Antibody variants against a DNA-binding protein from Enterobacterales

The target is a DNA-binding protein from Enterobacterales: MISRKSDWHPADIIAALRKRGTTLAAISRQAGLSSSTLANALSRPWPKGEKIIADFLGVAPSEIWPSRYFHPETGELLERKIRDKTNN

The starting antibody Fv, numbered sequentially along each chain: VH: QVQLVQSGAEVKKPGASVKVSCKAFGYTFDSNFIHWVRQAPGQGLEWVGWIYPLIALTNYAQKFQGRVTMTRDTSISTAYMELSRLRSDDTAVYYCARNLYGRIAMAIWGQGTMVTVSS VL: DIQMTQSPSSVSASVGDRVTIACRASESITKKLNWYQQRPGKAPQLLIYAASSLQSGVPSRFSGSGSGTDFTLTINSLQPEDFATYYCQQSYEVPFTFGGGTKLEIK

Modelled complex:
């Protein structure tokens, strides 16, 4: 079995979104952005875009992009934005 | 505390519409899906659809396409489900529910709203 | 749509018994399977997510297992408060369909 320490492949993200009845382009347009804008989260760090995609996929953003969320030496979850401790 | 509070019971005639509200407390409303699930008397649970409040993105089960509309008002942290052209077999308790963070799993449920459709 | 088939539709058991409830998906859903408990007159409550992960506050006598198409909820040492209806639900793709439910009656 392959160890699961790497980021998801963009194609797997796209396919998983289609299984949930949407696409990156549809989500992007509904947010008032160009149809290609949310896809930028696949190419580069963007916490808000990552959160939207992760919510649709039903996993934490750190599961999709471990490289963006975990410290390479300690394995601790990196602070990308202050996660509100009252975020219940 | 995190909770979802729904509007009160409704009695409607066939052909009418109903709009059920679901007010969220104790979390950031925008950033978590709200599901709607119904349960006819003595029957199982049936997924109606969901809304992602940040961008009002929706998805509905096929049997409700064209009759259901899910909306929200982020200024009052409230989601809505409107079901039109009501029939007697729409009689059910309607629940709203919110996911566990990072999972599609309904961890927080409203108390339910009974909608009765009768002639 | 992915159909979820639960069995049995009802079961009677005694306090202290071990009860097993089955859920079968019409196609692979990986481990994207949730279990809910619904007591009479109440909203459902999440018991298990991701096939085997216990929700906070759920007693350890509840456990879930399975992957792909076949899933099991097990209650070890049944208690009187476990009288309820149990539902599985796939979280793999919309519409997020439920099983038909299993009513557990305590003798």
């Amino acid at each position: 079995m392959i160890s699961r320490k790497s980021d998801w492949h963009p194609a797997d993200i796209i396919a998983a979104l289609r299984k949930r009845g949407t696409t990156l382009a549809a989500i992007s347009r509904q947010a008032g952005l160009s149809s290609s804008t949310l896809a930028n989260a696949l190419s580069r760090p963007w916490p808000k875009g990552e959160k939207i995609i992760a919510d649709f996929l039903g996993v934490a953003p750190s599961e999709i992009w471990p490289s963006r969320y975990f410290h390479p030496e300690t394995g601790e979850l990196l602070e990308r934005k202050i996660r509100d401790k009252t975020n219940n | 505390q995190v909770q979802l509070v729904q509007s009160g019971a409704e009695v409607k005639k066939p052909g009418a519409s109903v709009k059920v509200s679901c007010k969220a407390f104790g979390y950031t409303f925008d950033s978590n899906f709200i599901h709607w699930v119904r349960q006819a008397p003595g029957q199982g649970l049936e997924w109606v659809g969901w809304i992602y409040p940040l961008i009002a993105l929706t998805n509905y089960a096929q049997k409700f396409q064209g009759r259901v509309t899910m909306t929200r008002d982020t200024s009052i942290s409230t989601a809505y489900m409107e079901l039109s052209r009501l029939r007697s077999d729409d009689t059910a308790v309607y629940y709203c529910a919110r996911n566990l963070y990072g999972r599609i799993a309904m961890a927080i449920w409203g108390q339910g709203t009974m909608v009765t459709v009768s002639s | 749509d992915i159909q979820m088939t639960q069995s049995p539709s009802s079961v009677s058991a005694s306090v202290g018994d071990r009860v097993t409830i089955a859920c079968r998906a019409s196609e692979s859903i990986t481990k994207k399977l949730n279990w809910y408990q619904q007591r009479p007159g109440k909203a459902p409550q999440l018991l298990i997510y991701a096939a085997s992960s216990l929700q906070s506050g759920v007693p350890s006598r509840f456990s879930g297992s399975g992957s792909g198409t076949d899933f099991t909820l097990t209650i070890n040492s049944l208690q009187p408060e476990d009288f309820a209806t149990y539902y599985c639900q796939q979280s793999y793709e919309v519409p997020f369909t439920f099983g038909g439910g299993t009513k557990l009656e305590i003798k």

Every structure and binding effect described here is computed rather than measured.

With heavy-chain Ile104Leu introduced, the predicted affinity for the target rises sharply. In this CDR-H3 position, both isomers lie against target Arg20 and Gly58, while elsewhere light-chain Tyr92 loses a hydrogen bond to target Lys19. The contacts do not explain the gain, but leucine branches farther from the backbone and may fit more comfortably. This design becomes the running best.

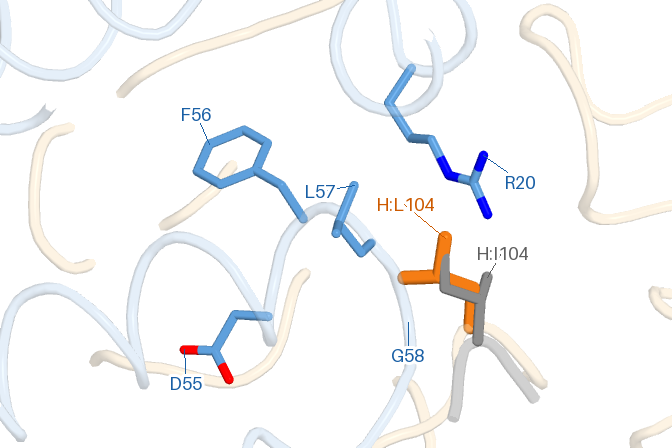
Heavy-chain Ile104Leu near target Arg20 and Gly58, with the old side chain gray, the new one orange and target residues blue. In every panel, a dashed line is a polar contact in that particular model; the text goes by what most predictions agree on, which may be fewer bonds.

Per the model, heavy-chain Leu104Val/light-chain Lys32Gly greatly lowers affinity. Valine shortens the side chain that meets target Arg20 and Gly58, and glycine removes a CDR-L1 positive charge near that arginine. No reliable bound structure emerges, and neither substitution can be blamed alone.

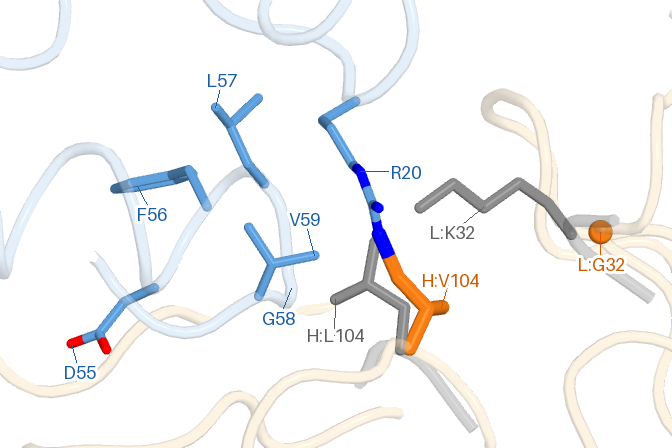
Heavy-chain Leu104Val/light-chain Lys32Gly with target Arg20 and Asp55 through Val59.

Introduced into the running best, heavy-chain Arg103Ser produces a gain in predicted binding. This CDR-H3 residue trades a salt bridge with target Glu63 for a hydrogen bond between its backbone and that of target Gly58. Neighboring heavy-chain Gly102 loses its backbone bond to target Val59. A small side chain may let the loop settle more favorably, and Ser103 is carried forward.

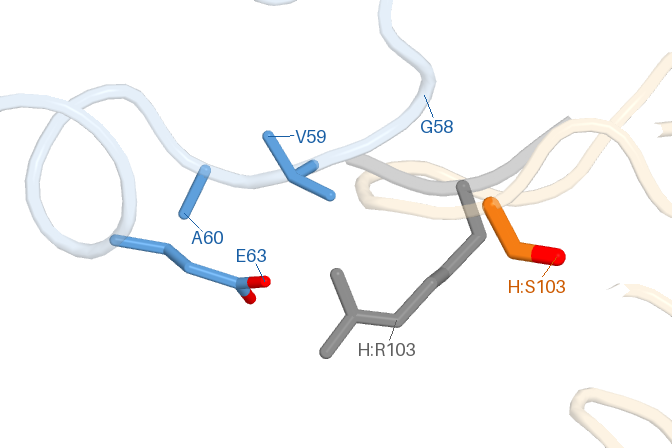
Heavy-chain Arg103Ser beside target Gly58, Val59, Ala60 and Glu63.

After heavy-chain Ser103Tyr, the computed affinity is lower. The backbone bond to target Gly58 disappears, and tyrosine only grazes that residue. Like arginine, it may be too bulky for the loop to approach closely, so serine stays.

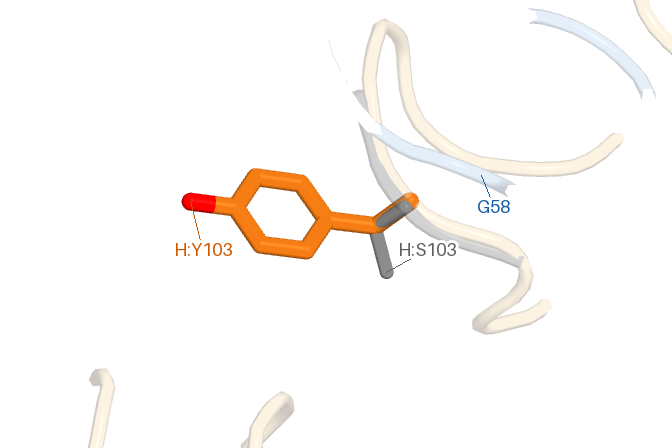
Heavy-chain Ser103Tyr beside target Gly58.

With heavy-chain Leu104Trp introduced, the modelled affinity falls. Tryptophan keeps contact with target Arg20 and exchanges Gly58 for Phe56, also hydrogen bonding to the Phe56 backbone. Heavy-chain Trp50 and Asn59 gain contacts, but heavy-chain Leu54 leaves target Ile52, light-chain Tyr92 loses its backbone bond to target Arg20, and light-chain Glu93 loses its salt bridge to target Lys19. The large ring seems to shift the interface at a net cost.

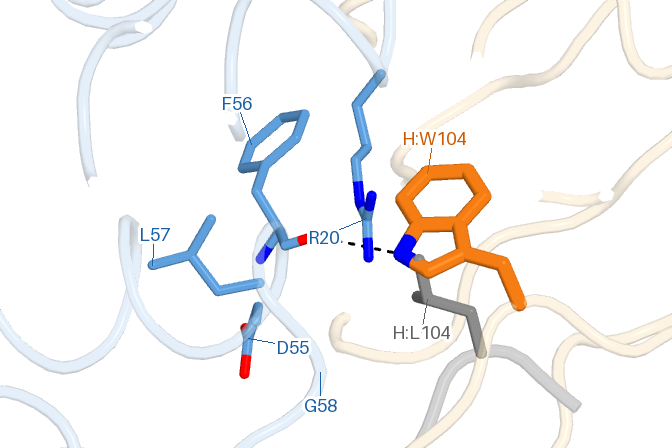
Heavy-chain Leu104Trp among target Arg20, Phe56 and Gly58.

Per the model, heavy-chain Leu104Ile/light-chain Glu93Ile lowers affinity. Ile104 touches target Arg20 but no longer Gly58. In CDR-L3, Ile93 still lies against target Lys19 but cannot form a salt bridge. New hydrogen bonds from light-chain Ser91 and Tyr92 to the target do not compensate. The result agrees with the earlier preference for Leu104, though the two effects are not separated.

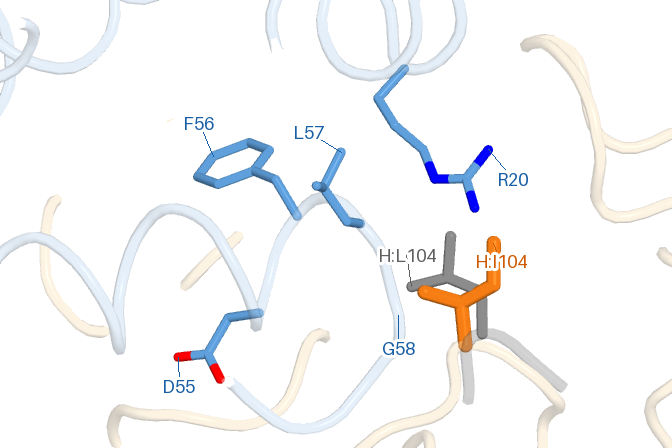
Heavy-chain Leu104Ile near target Arg20 and Gly58.

Introduced into the running best, heavy-chain Tyr52Met produces a large loss in predicted binding. This CDR-H2 tyrosine hydrogen bonds to target Asp55 and rests against both Asp55 and Phe56. Methionine offers neither the hydroxyl nor the flat ring, which may be why the antibody can no longer be placed with confidence.

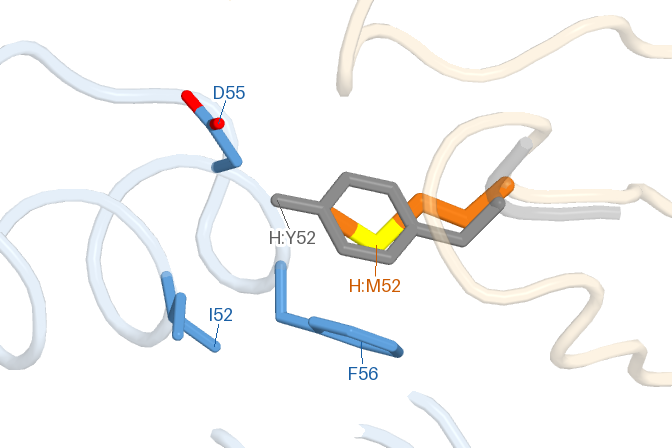
Heavy-chain Tyr52Met with target Ile52, Asp55 and Phe56.

After heavy-chain Gly102Ser, the expected affinity is about the same. Either residue at this CDR-H3 position only brushes target Gly58, Val59 and Ala60, so the added hydroxyl apparently finds little to do. The running best keeps glycine.

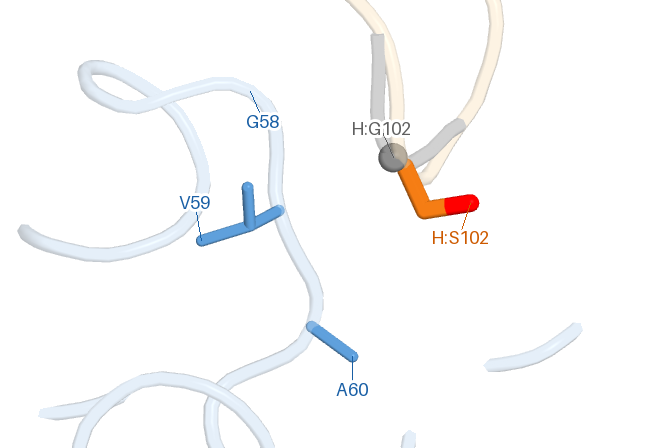
Heavy-chain Gly102Ser alongside target Gly58, Val59 and Ala60.

With light-chain Phe96Trp introduced, the predicted affinity falls steeply. The CDR-L3 phenylalanine makes only marginal contact with target Arg20, and tryptophan has no consistent contact with the target. So small a change does not explain the loss. This position commonly lies where the two antibody chains meet, so a larger ring might disturb the neighboring loops.

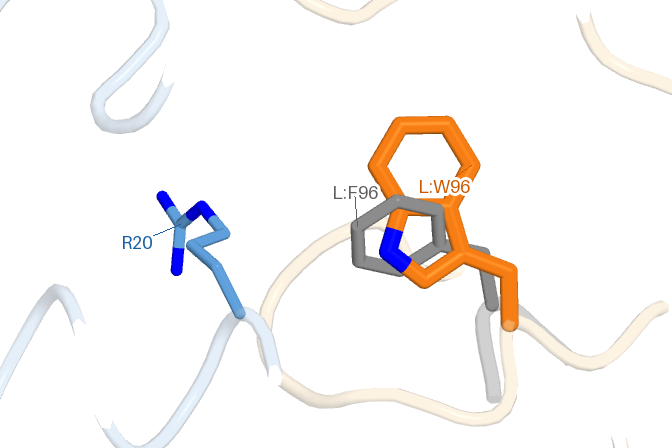
Light-chain Phe96Trp with target Arg20.

Per the model, heavy-chain Ile55Leu probably does not alter affinity appreciably. Leucine preserves this CDR-H2 residue's backbone bond to target Gln30 and its contacts with Gln30 and Ala31. It loses target Ile27, and heavy-chain Leu54 loses target Ile52. This helical surface appears to accept either isomer, and Ile55 is retained.

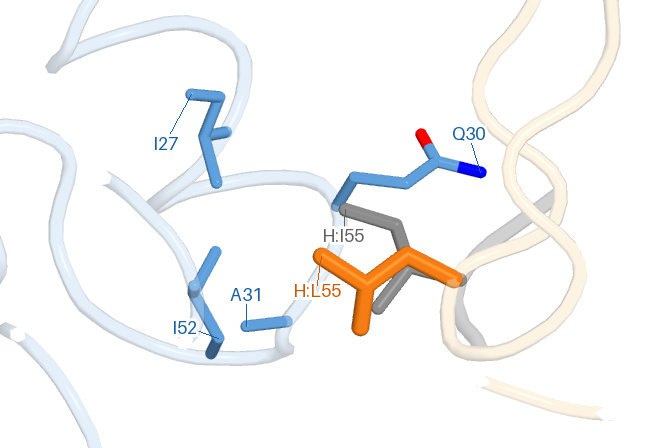
Heavy-chain Ile55Leu with target Ile27, Gln30, Ala31 and Ile52.

Introduced into the running best, heavy-chain Tyr52Arg produces a large loss in computed binding. Arginine could in principle pair with target Asp55, yet no dependable complex is predicted. A flexible, charged chain seems a poor replacement for a ring lying against target Phe56.

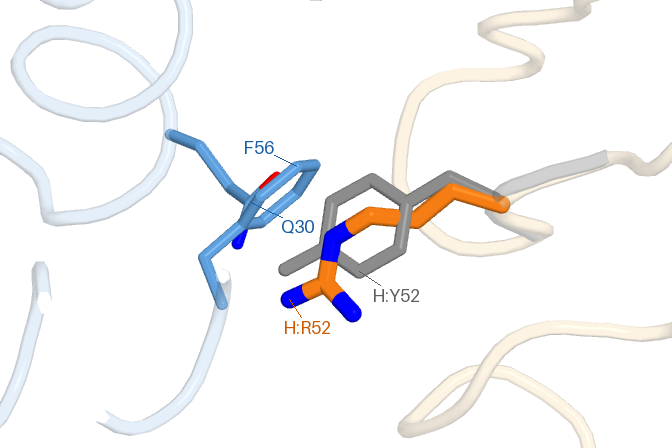
Heavy-chain Tyr52Arg with target Gln30 and Phe56, the old binder laid onto the new pose.

After heavy-chain Tyr101Arg, the predicted affinity is essentially the same. This CDR-H3 residue gives up contact with target Ala60 and forms a salt bridge with target Asp55. The charge pair may only just repay the lost contact and the cost of shedding water. Tyr101 remains.

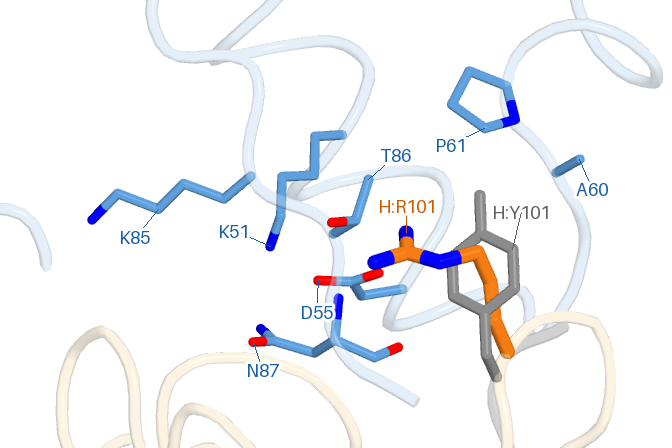
Heavy-chain Tyr101Arg amid target residues including Asp55, Ala60 and Asn87.

With heavy-chain Leu54Ser/light-chain Glu93Asp introduced, the modelled affinity falls. Serine loses the hydrophobic contact that this CDR-H2 leucine makes with target Ile52, whereas aspartate keeps both the contact and the salt bridge with target Lys19. That points toward the serine, but the substitutions are not tested apart, and Ile55Leu loses the same contact without evident cost.

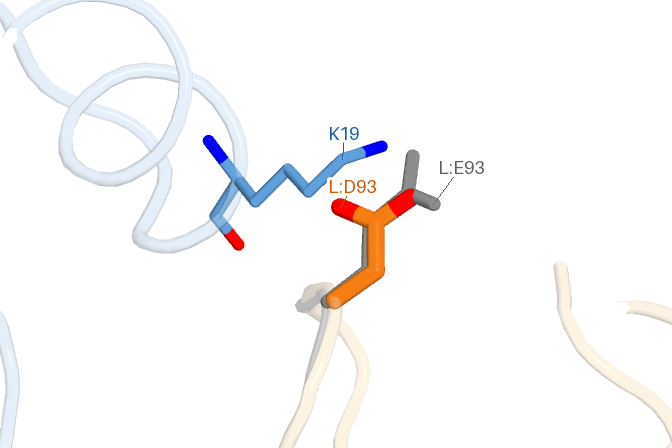
Light-chain Glu93Asp beside target Lys19.

Per the model, heavy-chain Tyr52Lys sharply lowers affinity. As with methionine and arginine, there is no trustworthy bound structure to inspect. All three lack tyrosine's ring and hydroxyl, which suggests that its combined hold on target Asp55 and Phe56 matters more than a complementary charge.

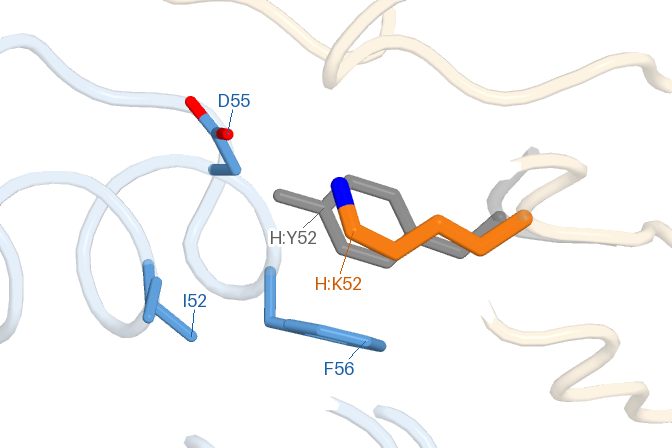
Heavy-chain Tyr52Lys with target Ile52, Asp55 and Phe56.

Introduced into the running best, heavy-chain Leu104Phe produces a large loss in predicted binding. Phenylalanine touches target Arg20 but not Gly58. Much as with tryptophan, heavy-chain Trp50 and Asn59 gain contacts, while heavy-chain Leu54 loses target Ile52 and light-chain Tyr92 loses its bond to target Arg20. Size alone cannot be the explanation, since the larger tryptophan costs less, perhaps because it can hydrogen bond to the target backbone.

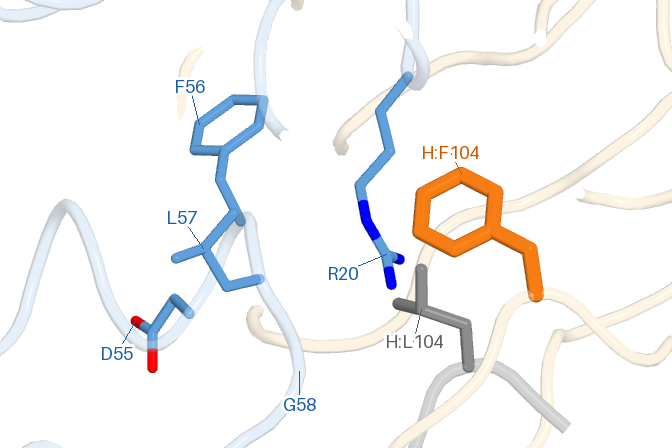
Heavy-chain Leu104Phe among target Arg20, Phe56 and Gly58.

After light-chain Lys32Arg/Ser91Asp, the computed affinity is higher. Like the lysine, Arg32 sits near the positive charge of target Arg20, but it also lies against that residue and hydrogen bonds to the backbone of target Leu57. In CDR-L3, Asp91 only skims target Arg20, as serine does, though its negative charge might ease the repulsion between the arginines. Neither substitution can take sole credit, and both are carried forward.

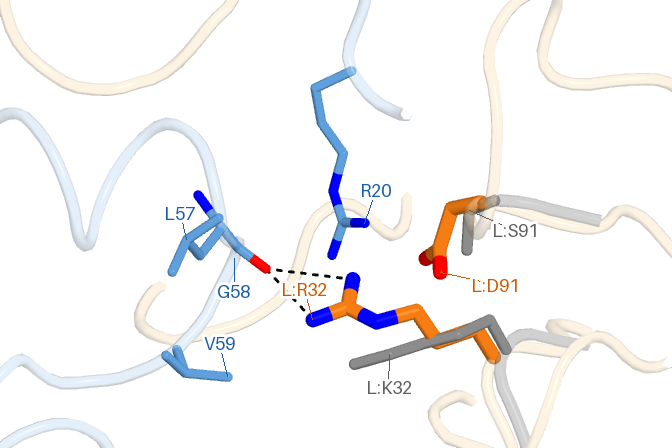
Light-chain Lys32Arg/Ser91Asp with target Arg20, Leu57, Gly58 and Val59.

The best design overall combines heavy-chain Arg103Ser/Ile104Leu with light-chain Lys32Arg/Ser91Asp. Its interface is modelled with confidence, and it is predicted to bind far better than the start.

Its sequence is: VH: QVQLVQSGAEVKKPGASVKVSCKAFGYTFDSNFIHWVRQAPGQGLEWVGWIYPLIALTNYAQKFQGRVTMTRDTSISTAYMELSRLRSDDTAVYYCARNLYGSLAMAIWGQGTMVTVSS VL: DIQMTQSPSSVSASVGDRVTIACRASESITKRLNWYQQRPGKAPQLLIYAASSLQSGVPSRFSGSGSGTDFTLTINSLQPEDFATYYCQQDYEVPFTFGGGTKLEIK

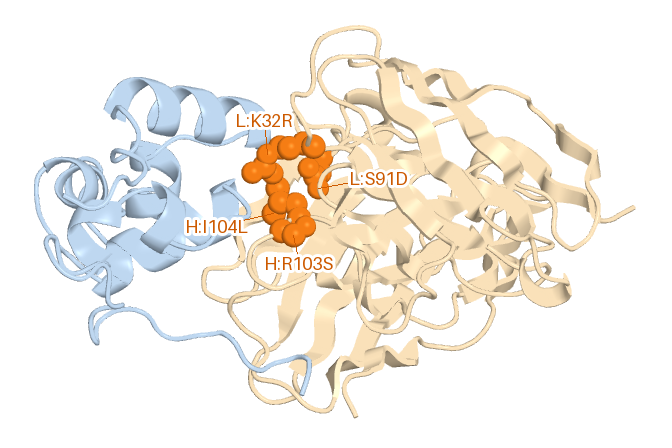
The whole final complex, with the target pale blue, the binder pale orange and side chains that differ from the start as orange spheres.

For this target, the predictions favor a binder that covers two neighboring patches. On the helical patch, heavy-chain Tyr52 supplies a ring and a hydroxyl for target Phe56 and Asp55, supported by heavy-chain Phe33. Aliphatic side chains at heavy-chain positions 54, 55 and 57 cover target Ile52, Ile27, Gln30 and Ala31, with isoleucine or leucine acceptable at 55.

Around target Lys19, Arg20 and Gly58, the predictions favor leucine at heavy-chain 104 and a small residue, serine, at 103, whose backbone bonds to the target. Light-chain Tyr92 and Val94 add backbone hydrogen bonds, and light-chain Arg32 and Asp91 are favored as a pair. An acidic residue at light-chain 93 plausibly suits target Lys19, although the best design shows no salt bridge there. The predictions argue against flexible replacements for heavy-chain Tyr52, aromatic or beta-branched residues at heavy-chain 104, bulk at heavy-chain 103 and tryptophan at light-chain 96.